# A nanobody against a hydrophobic patch ringed with charge

How can a binder cover an oily patch on a protein while also satisfying the charged groups around it? Burying hydrocarbon is generally favorable, but taking water away from a charge is costly unless a polar partner replaces it. A mostly helical site on the DUF2533 domain-containing protein from Bacillaceae poses this problem.

Target sequence: MSNVHEAISQHSKKQHNHIQSFLRLEAKRESFIEEAIQLCVNSLPFDVDKINQVTKQMNHLATEGIVPTRKLVTTDMVLEFVKRKYHK

Starting nanobody (VHH): EVQLVESGGGVVQPGGSLRLSCAASGFTSSFDDMYWYRQAAGIERELIASIADDDSTKYVDSVKGRFTISRDNSENTMYLQMNSLRAEDTGLYYCASRFEFFRTRSGDLDYWGQGTLVTVSS

Structure prediction before any mutation:
Amino acid sequence: MSNVHEAISQHSKKQHNHIQSFLRLEAKRESFIEEAIQLCVNSLPFDVDKINQVTKQMNHLATEGIVPTRKLVTTDMVLEFVKRKYHK
Amino acid sequence: EVQLVESGGGVVQPGGSLRLSCAASGFTSSFDDMYWYRQAAGIERELIASIADDDSTKYVDSVKGRFTISRDNSENTMYLQMNSLRAEDTGLYYCASRFEFFRTRSGDLDYWGQGTLVTVSS
Repeated sequence: MSNVHEAISQHSKKQHNHIQSFLRLEAKRESFIEEAIQLCVNSLPFDVDKINQVTKQMNHLATEGIVPTRKLVTTDMVLEFVKRKYHK
Repeated sequence: EVQLVESGGGVVQPGGSLRLSCAASGFTSSFDDMYWYRQAAGIERELIASIADDDSTKYVDSVKGRFTISRDNSENTMYLQMNSLRAEDTGLYYCASRFEFFRTRSGDLDYWGQGTLVTVSS
């Protein structure tokens, strides 16, 4: 077993690490979305900047491998979500 | 205000074709997943096809090879091309979608159309 076996093994490890980075960023993004939602539900000021910093990091990660992209979040999306899910 | 409106249903003979449309309006953001459901008399509504935000599709076995789901994001419209129709395809066809931030959580479908009737009879 030579450099080819090691190259295949390193490729598999790189793909695993890439997927793990994506999952970590997705959890972080969802935590920030939850924060924005709770502020909105309580009629407090909120913004989407922290959410979209993570979204941009995730989309950059997607250019380097096989992970999905995520859409930027607008304040209108948060308002609509709260209206539909909390204030029916 | 978000609305889904189905169209394209009608009466067709076995072996025939229909193309259903689901027009979406009032959306301020793109949708992640969209779905076609059908309901025959006396039976619970069943999922028959779905299309994800990356355009990947899934079908139940009873429609695979006969039905094709697609969408045109520039027109906010989803389609169901139904070929080789059979009597058991008769039913009320609904489109549905959801708006969901939390991809790691399960969630209910948020939006449903009123349905379009498909009748397959001799």

Numbering runs sequentially along each chain and follows no antibody scheme. All structures and binding outcomes here come from computation, not measurement.

The target's I33, I37, V73, M77, V78 and F81 form the patch, bordered by acidic E30, E34, D76 and E80 and basic R70, K71, R84 and K85. The starting nanobody reaches it mainly through CDR3, its third binding loop, whose F99, F101 and F102 lie against the patch. Every edit is to the binder, and each candidate is built from and compared with the current lead, the best design so far.

## 1. S29L/F101L

What happens when S29L/F101L puts one leucine in CDR1 and another in CDR3? Predicted binding is improved, and this candidate becomes the current lead.

Binder position 29 has no stable contact before or after. L101 keeps the old ring's contacts with target I33, V73, M77 and F81 but gives up I37 and V78. The pose shifts: binder F27 meets target R84, and binder T28 gains backbone hydrogen bonds to E80 and R84. Meanwhile, binder D110 loses its salt bridge to target K85, and binder Y111 its hydrogen bond to E80. The smaller side chain may let the nanobody settle differently, but neither edit can be credited alone.

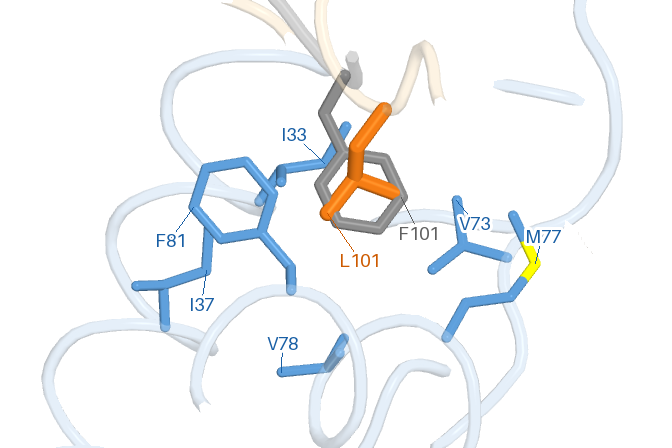
F101L among target I33, I37, V73, M77, V78 and F81, with the old side chain gray, the new one orange and target residues blue. Each close-up shows one of several predicted models, with close polar atoms joined by dashes; the discussion ignores those that don't recur across predictions.

## 2. S30A/F31R

How does CDR1 respond to S30A/F31R, which removes a hydroxyl and adds a charge? The calculation disfavors the pair, so it is dropped.

Binder position 30 has no regular partner in either form. F31 rests against target D76, M77 and E80, whereas arginine retains only M77, and binder T28 loses both backbone hydrogen bonds. A loosened CDR1 is a plausible cause.

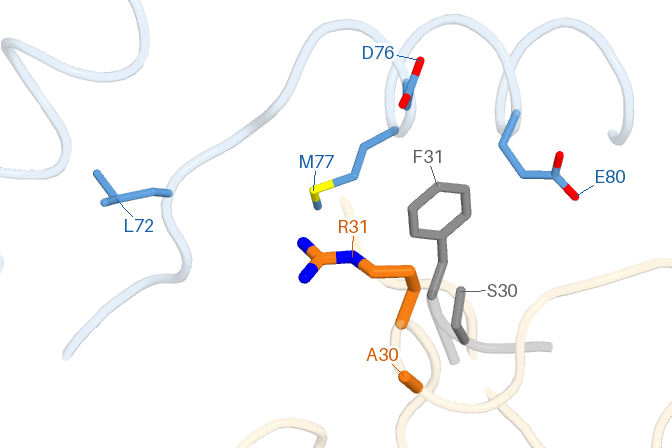
S30A/F31R with target L72, D76, M77 and E80.

## 3. F27Y/F99S

Suppose F27Y/F99S makes two phenylalanine positions, in CDR1 and CDR3, more polar: what follows? Predicted binding is sharply reduced, and the current lead stands.

Binder F27 had touched target R84, while F99 had covered M77, E80, F81 and R84. The candidate cannot be placed reliably, so its contacts are unknown. Serine probably cannot fill the space left by the ring, though the tyrosine may share the blame.

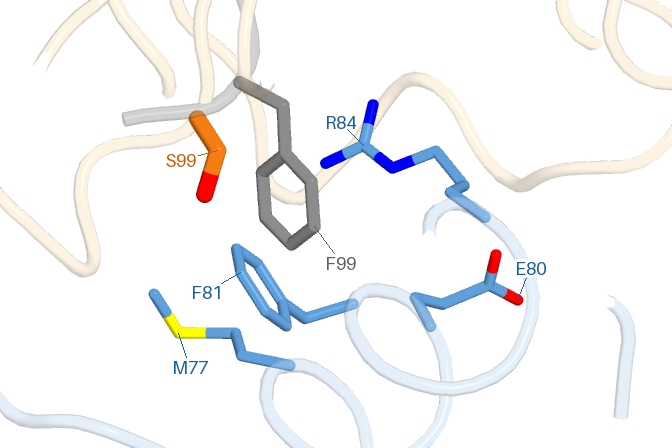
F99S with target M77, E80, F81 and R84.

## 4. F31R

What does F31R do by itself? It is expected to hurt, and is set aside.

The arginine forms a salt bridge with target D76 but lacks the phenylalanine's contacts with M77 and E80. An exposed ion pair competes with water, and in this version of the nanobody it apparently does not repay the lost packing.

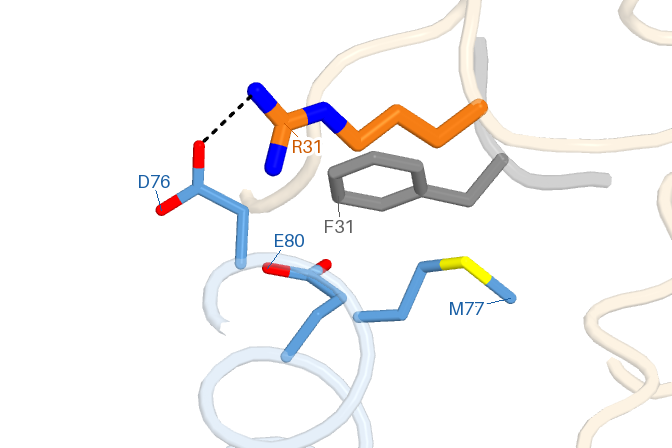
F31R beside target D76, M77 and E80.

## 5. S30A/D55G

Does trimming side chains in CDR1 and CDR2 with S30A/D55G matter? Predicted binding is essentially unchanged, and neither edit is kept.

Neither position holds a lasting contact with the target, before or after, so there seems to be little to gain or lose.

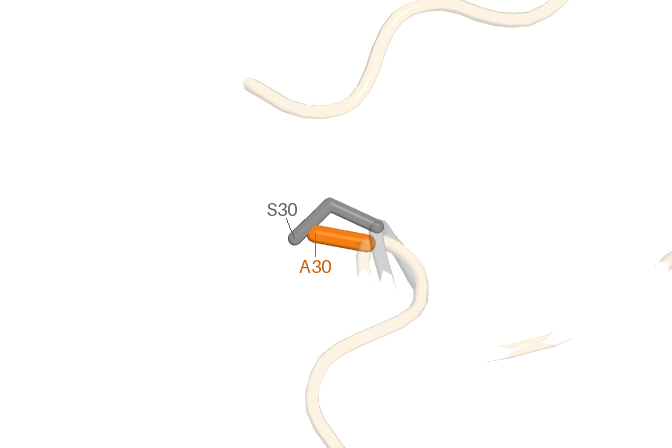
S30A, with no target residue near enough to draw.

## 6. L101Y

What of L101Y, which returns a ring to this CDR3 position, now with a hydroxyl? The calculation strongly disfavors it, and leucine stays.

Leucine lies among target I33, V73, M77 and F81, while the tyrosine candidate has no dependable placement. Since phenylalanine fits here in the starting design, the ring alone is an unlikely explanation. More probably the hydroxyl adds too much length or is buried without a partner.

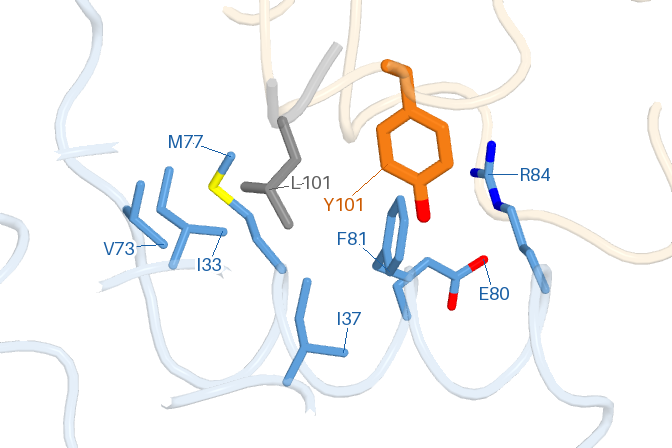
L101Y laid onto the earlier design's pose, with target I33, I37, V73, M77, E80, F81 and R84.

## 7. L109I

How much changes when L109I moves a side-chain branch in CDR3? Predicted binding is greatly improved, making this the current lead.

Binder L109 touches target R84, yet isoleucine has no persistent contact. The gains lie elsewhere: binder D110 forms salt bridges with target R84 and K85, and binder F99 adds a backbone hydrogen bond to K85. The binder's F27 and T28 lose the contacts acquired in candidate 1. Branching next to the backbone restricts its shape, so isoleucine may help by turning the neighboring aspartate toward the target's basic edge.

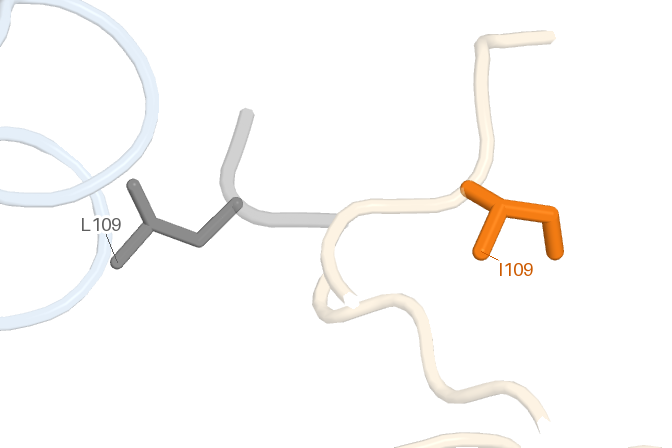
L109I with the old binder laid onto the new pose and no target residue close enough to draw.

## 8. T104Y

Can one hydroxyl-bearing residue stand in for another in CDR3, as in T104Y? The edit is expected to hurt badly and is discarded.

Threonine sits against target E26 and E30, hydrogen bonding to E30 through both side chain and backbone. Tyrosine instead leans on target R70 and hydrogen bonds to it, while binder R103 also loses its backbone bond to E30. The short threonine seems to organize several donors around one carboxylate, which a hydroxyl at the far end of a ring does not reproduce.

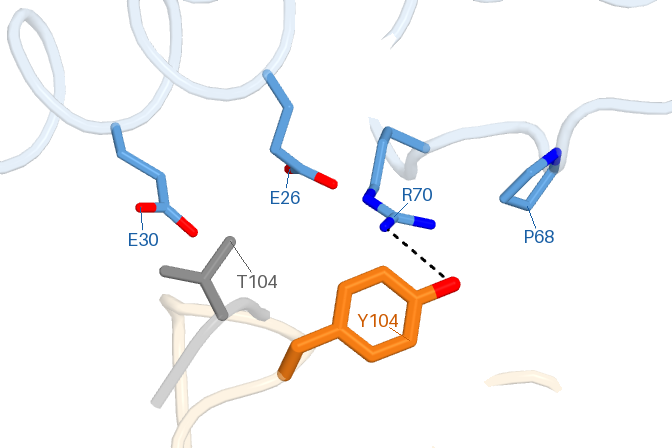
T104Y with target E26, E30, P68 and R70.

## 9. L101Y

With the binder's I109 in place, how does L101Y fare? Again predicted binding falls steeply, and the current lead is retained.

Leucine's contacts with target I33, V73, M77 and F81 give way to a complex too uncertain to interpret. The same result in two backgrounds suggests a local mismatch between tyrosine and this nonpolar surface.

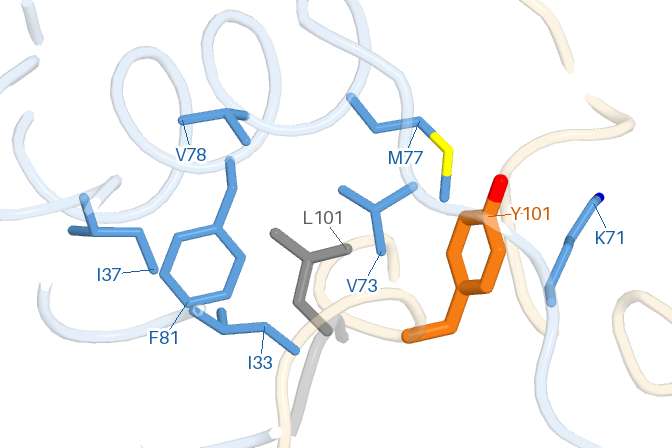
L101Y superimposed on the earlier design's pose, with target I33, I37, K71, V73, M77, V78 and F81.

## 10. F102W

What does a larger ring bring to CDR3 in F102W? This candidate is heavily disfavored by the calculation and goes no further.

Binder F102 spans target E30, I33, E34, I37 and F81. With tryptophan, no trustworthy pose emerges. Both residues are aromatic, so the likely difficulty is shape or size: phenylalanine may already fill the available room.

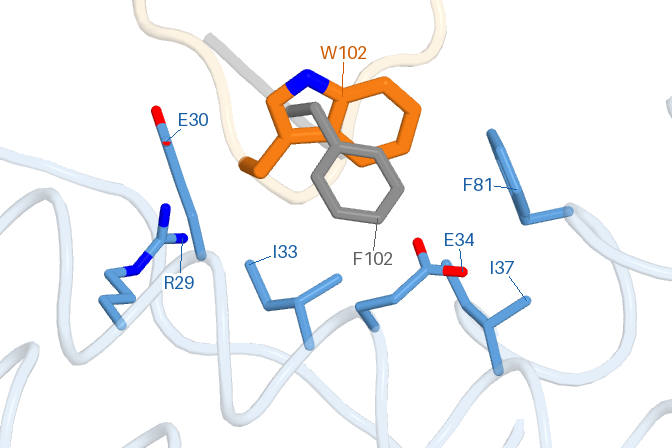
F102W among target R29, E30, I33, E34, I37 and F81.

## 11. F99Q/F102K

Given the site's charged border, how would an amide and an amine serve in F99Q/F102K? Predicted binding is greatly reduced, so both phenylalanines remain.

In the current lead, both rings touch target F81, with F99 also covering M77 and F102 covering I33 and I37. The edited binder finds no convincing position. Removing so much nonpolar surface probably outweighs any pairing with nearby glutamates, although the two effects cannot be separated.

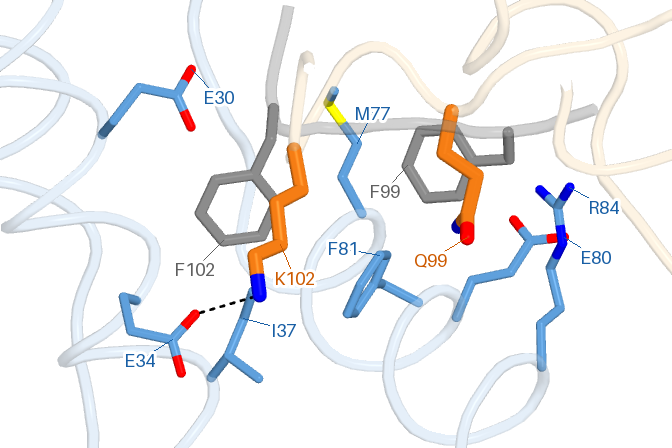
F99Q/F102K with target E30, E34, I37, M77, E80, F81 and R84.

## 12. A52S/D108G

What comes of A52S/D108G, adding a hydroxyl in CDR2 and removing a charge in CDR3? The calculation shows no clear preference, and the current lead stays.

Old and new residues alike make no sustained contact with the target, which fits the lack of effect.

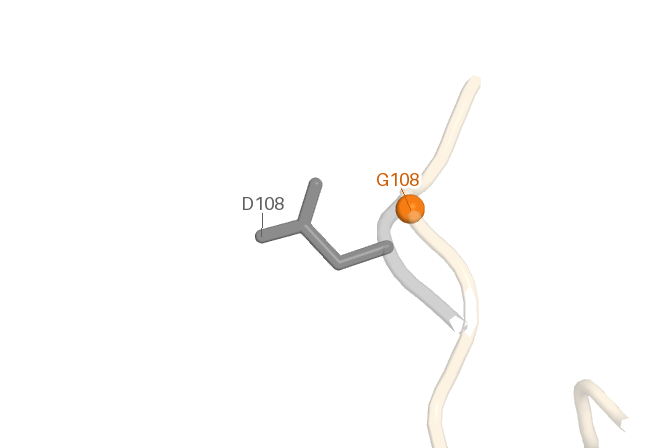
D108G, with no target residue within drawing distance.

## 13. F99W

How does tryptophan do at another CDR3 ring position, in F99W? It is expected to hurt and is not adopted.

Tryptophan keeps the contacts with target M77, E80, F81 and R84 but loses the backbone hydrogen bond to K85, and binder L101 leaves target V73. Binder F27, T28 and E100 gain contacts with target R84, E80 and F81, respectively. The larger ring appears to fit only through a rearrangement that costs more than it returns.

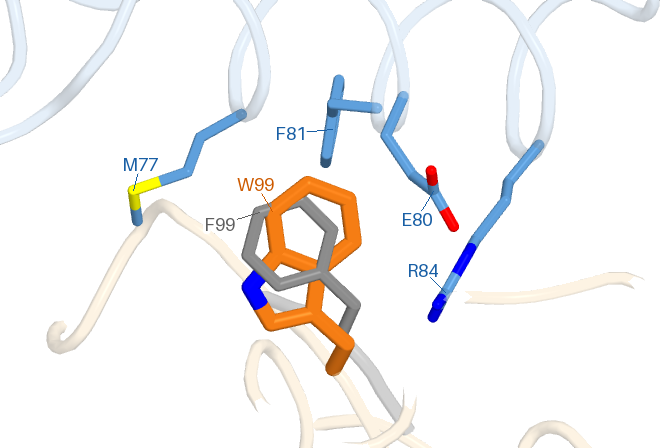
F99W beside target M77, E80, F81 and R84.

## 14. F31L/F99R

What if F31L/F99R exchanges one ring for a branched hydrocarbon and another for a cation? The calculation strongly disfavors the combination, and it is dropped.

Binder F31 and F99 both lie on target M77 and E80 beforehand, and no reliable complex is obtained afterward. Arginine at 99 would bring positive charge near target R84 and K85, a possible source of repulsion, but the leucine's share is unknown.

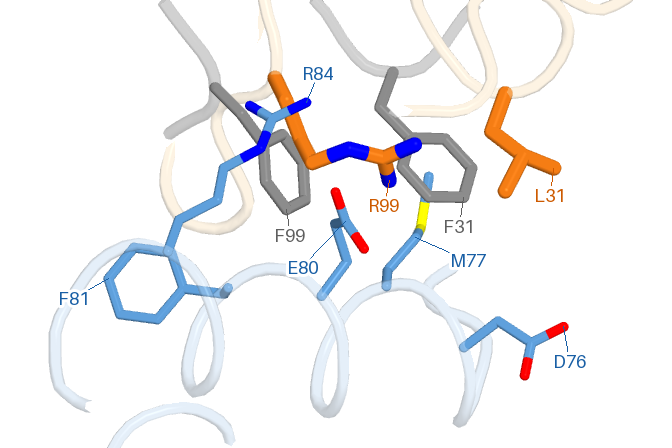
F31L/F99R with target D76, M77, E80, F81 and R84.

## 15. D53I/R103P

Where does D53I/R103P lead, taking a charge from each of CDR2 and CDR3? Predicted binding is reduced, leaving the current lead in place.

Isoleucine rests on target K71, which the aspartate only grazes. Proline keeps the contact with target R70 but, having no amide hydrogen, loses the backbone bond to E30. Binder F102 and T104 lose contact with target E34 and E26, respectively. Binder L101 trades target V73 for V78, and binder G26 gains a backbone bond to target K83. Disruption around E30 is a reasonable explanation, though neither edit is tested alone.

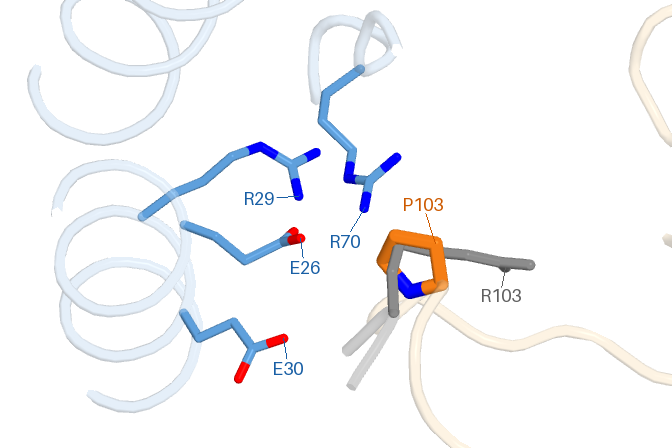
R103P with target E26, R29, E30 and R70.

## 16. F31R/A52S

How do two familiar edits behave together as F31R/A52S? The calculation favors this candidate, which becomes the current lead.

Of the ring's contacts with target D76, M77 and E80, arginine keeps only M77. Binder position 52 still has no stable partner, and binder L101 moves from target V73 to V78. These contacts do not explain the gain. Since F31R is disfavored in candidate 4, its effect seems to depend on context, whether the binder's I109, its S52 or both.

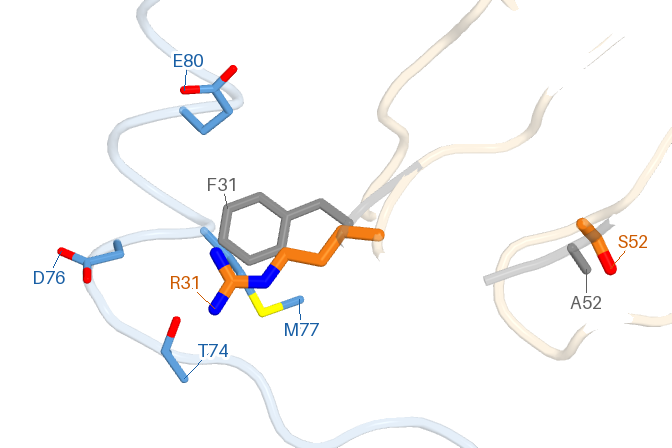
F31R/A52S with target T74, D76, M77 and E80.

## 17. F27Y/R98D

What results from F27Y/R98D, a hydroxyl added in CDR1 and a charge reversed in CDR3? The pair is expected to hurt severely and is not carried forward.

Binder F27 only brushes target E80 and R84, while tyrosine settles against R84. Binder R98 skims target R84 and K85, and aspartate skims only R84. Elsewhere, binder R31 loses target M77, binder D53 stops packing against K71, and binder F99 loses its backbone bond to K85. Losses across all three loops suggest a wider disturbance, which cannot be assigned to either edit.

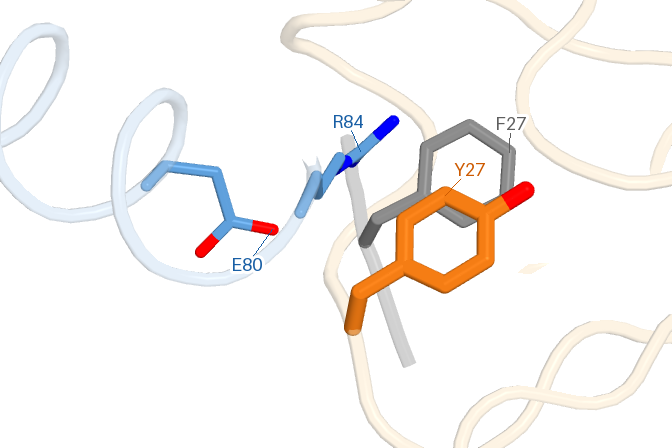
F27Y beside target E80 and R84.

## The resulting design

Candidate 16 is the best overall. It carries S29L/F31R/A52S/F101L/L109I, has a confidently modelled interface, and shows greatly improved predicted binding over the start.

Final sequence: EVQLVESGGGVVQPGGSLRLSCAASGFTLSRDDMYWYRQAAGIERELIASISDDDSTKYVDSVKGRFTISRDNSENTMYLQMNSLRAEDTGLYYCASRFELFRTRSGDIDYWGQGTLVTVSS

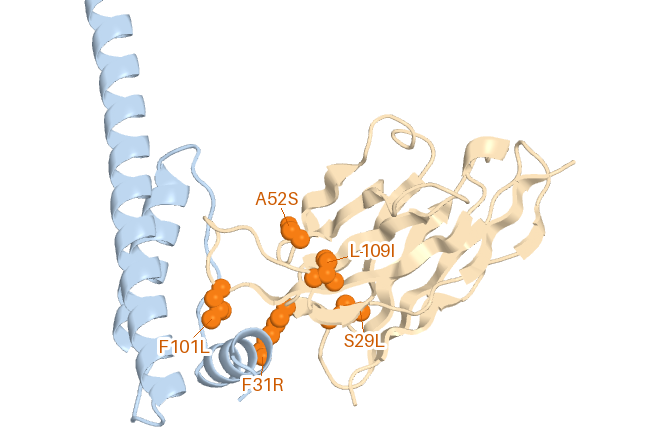
The whole final complex, with the target pale blue, the binder pale orange and side chains that differ from the start as orange spheres.

So what does this target want from a binder? At the center, the predictions favor nonpolar CDR3 side chains of closely matched size: phenylalanine at 99 over target M77 and F81, leucine at 101 against I33, M77, V78 and F81, and phenylalanine at 102 against I33, I37 and F81.

Around the patch, they favor complementary polar groups. Binder T104 and the backbone of R103 hydrogen bond to target E30, and binder R105 pairs with target E34. On the basic side, binder D32 pairs with target R84, and binder D110 with both R84 and K85, although these salt-bridging residues are never edited directly. Isoleucine is preferred to leucine at binder position 109, apparently for its effect on the loop, while the value of arginine at 31 depends on its surroundings.

The predictions argue against tryptophan at binder positions 99 and 102 and tyrosine at 101 and 104. Less certainly, because the edits come in pairs, they also discourage polar or charged residues at 99 and 102, proline at 103 and charge reversal at 98.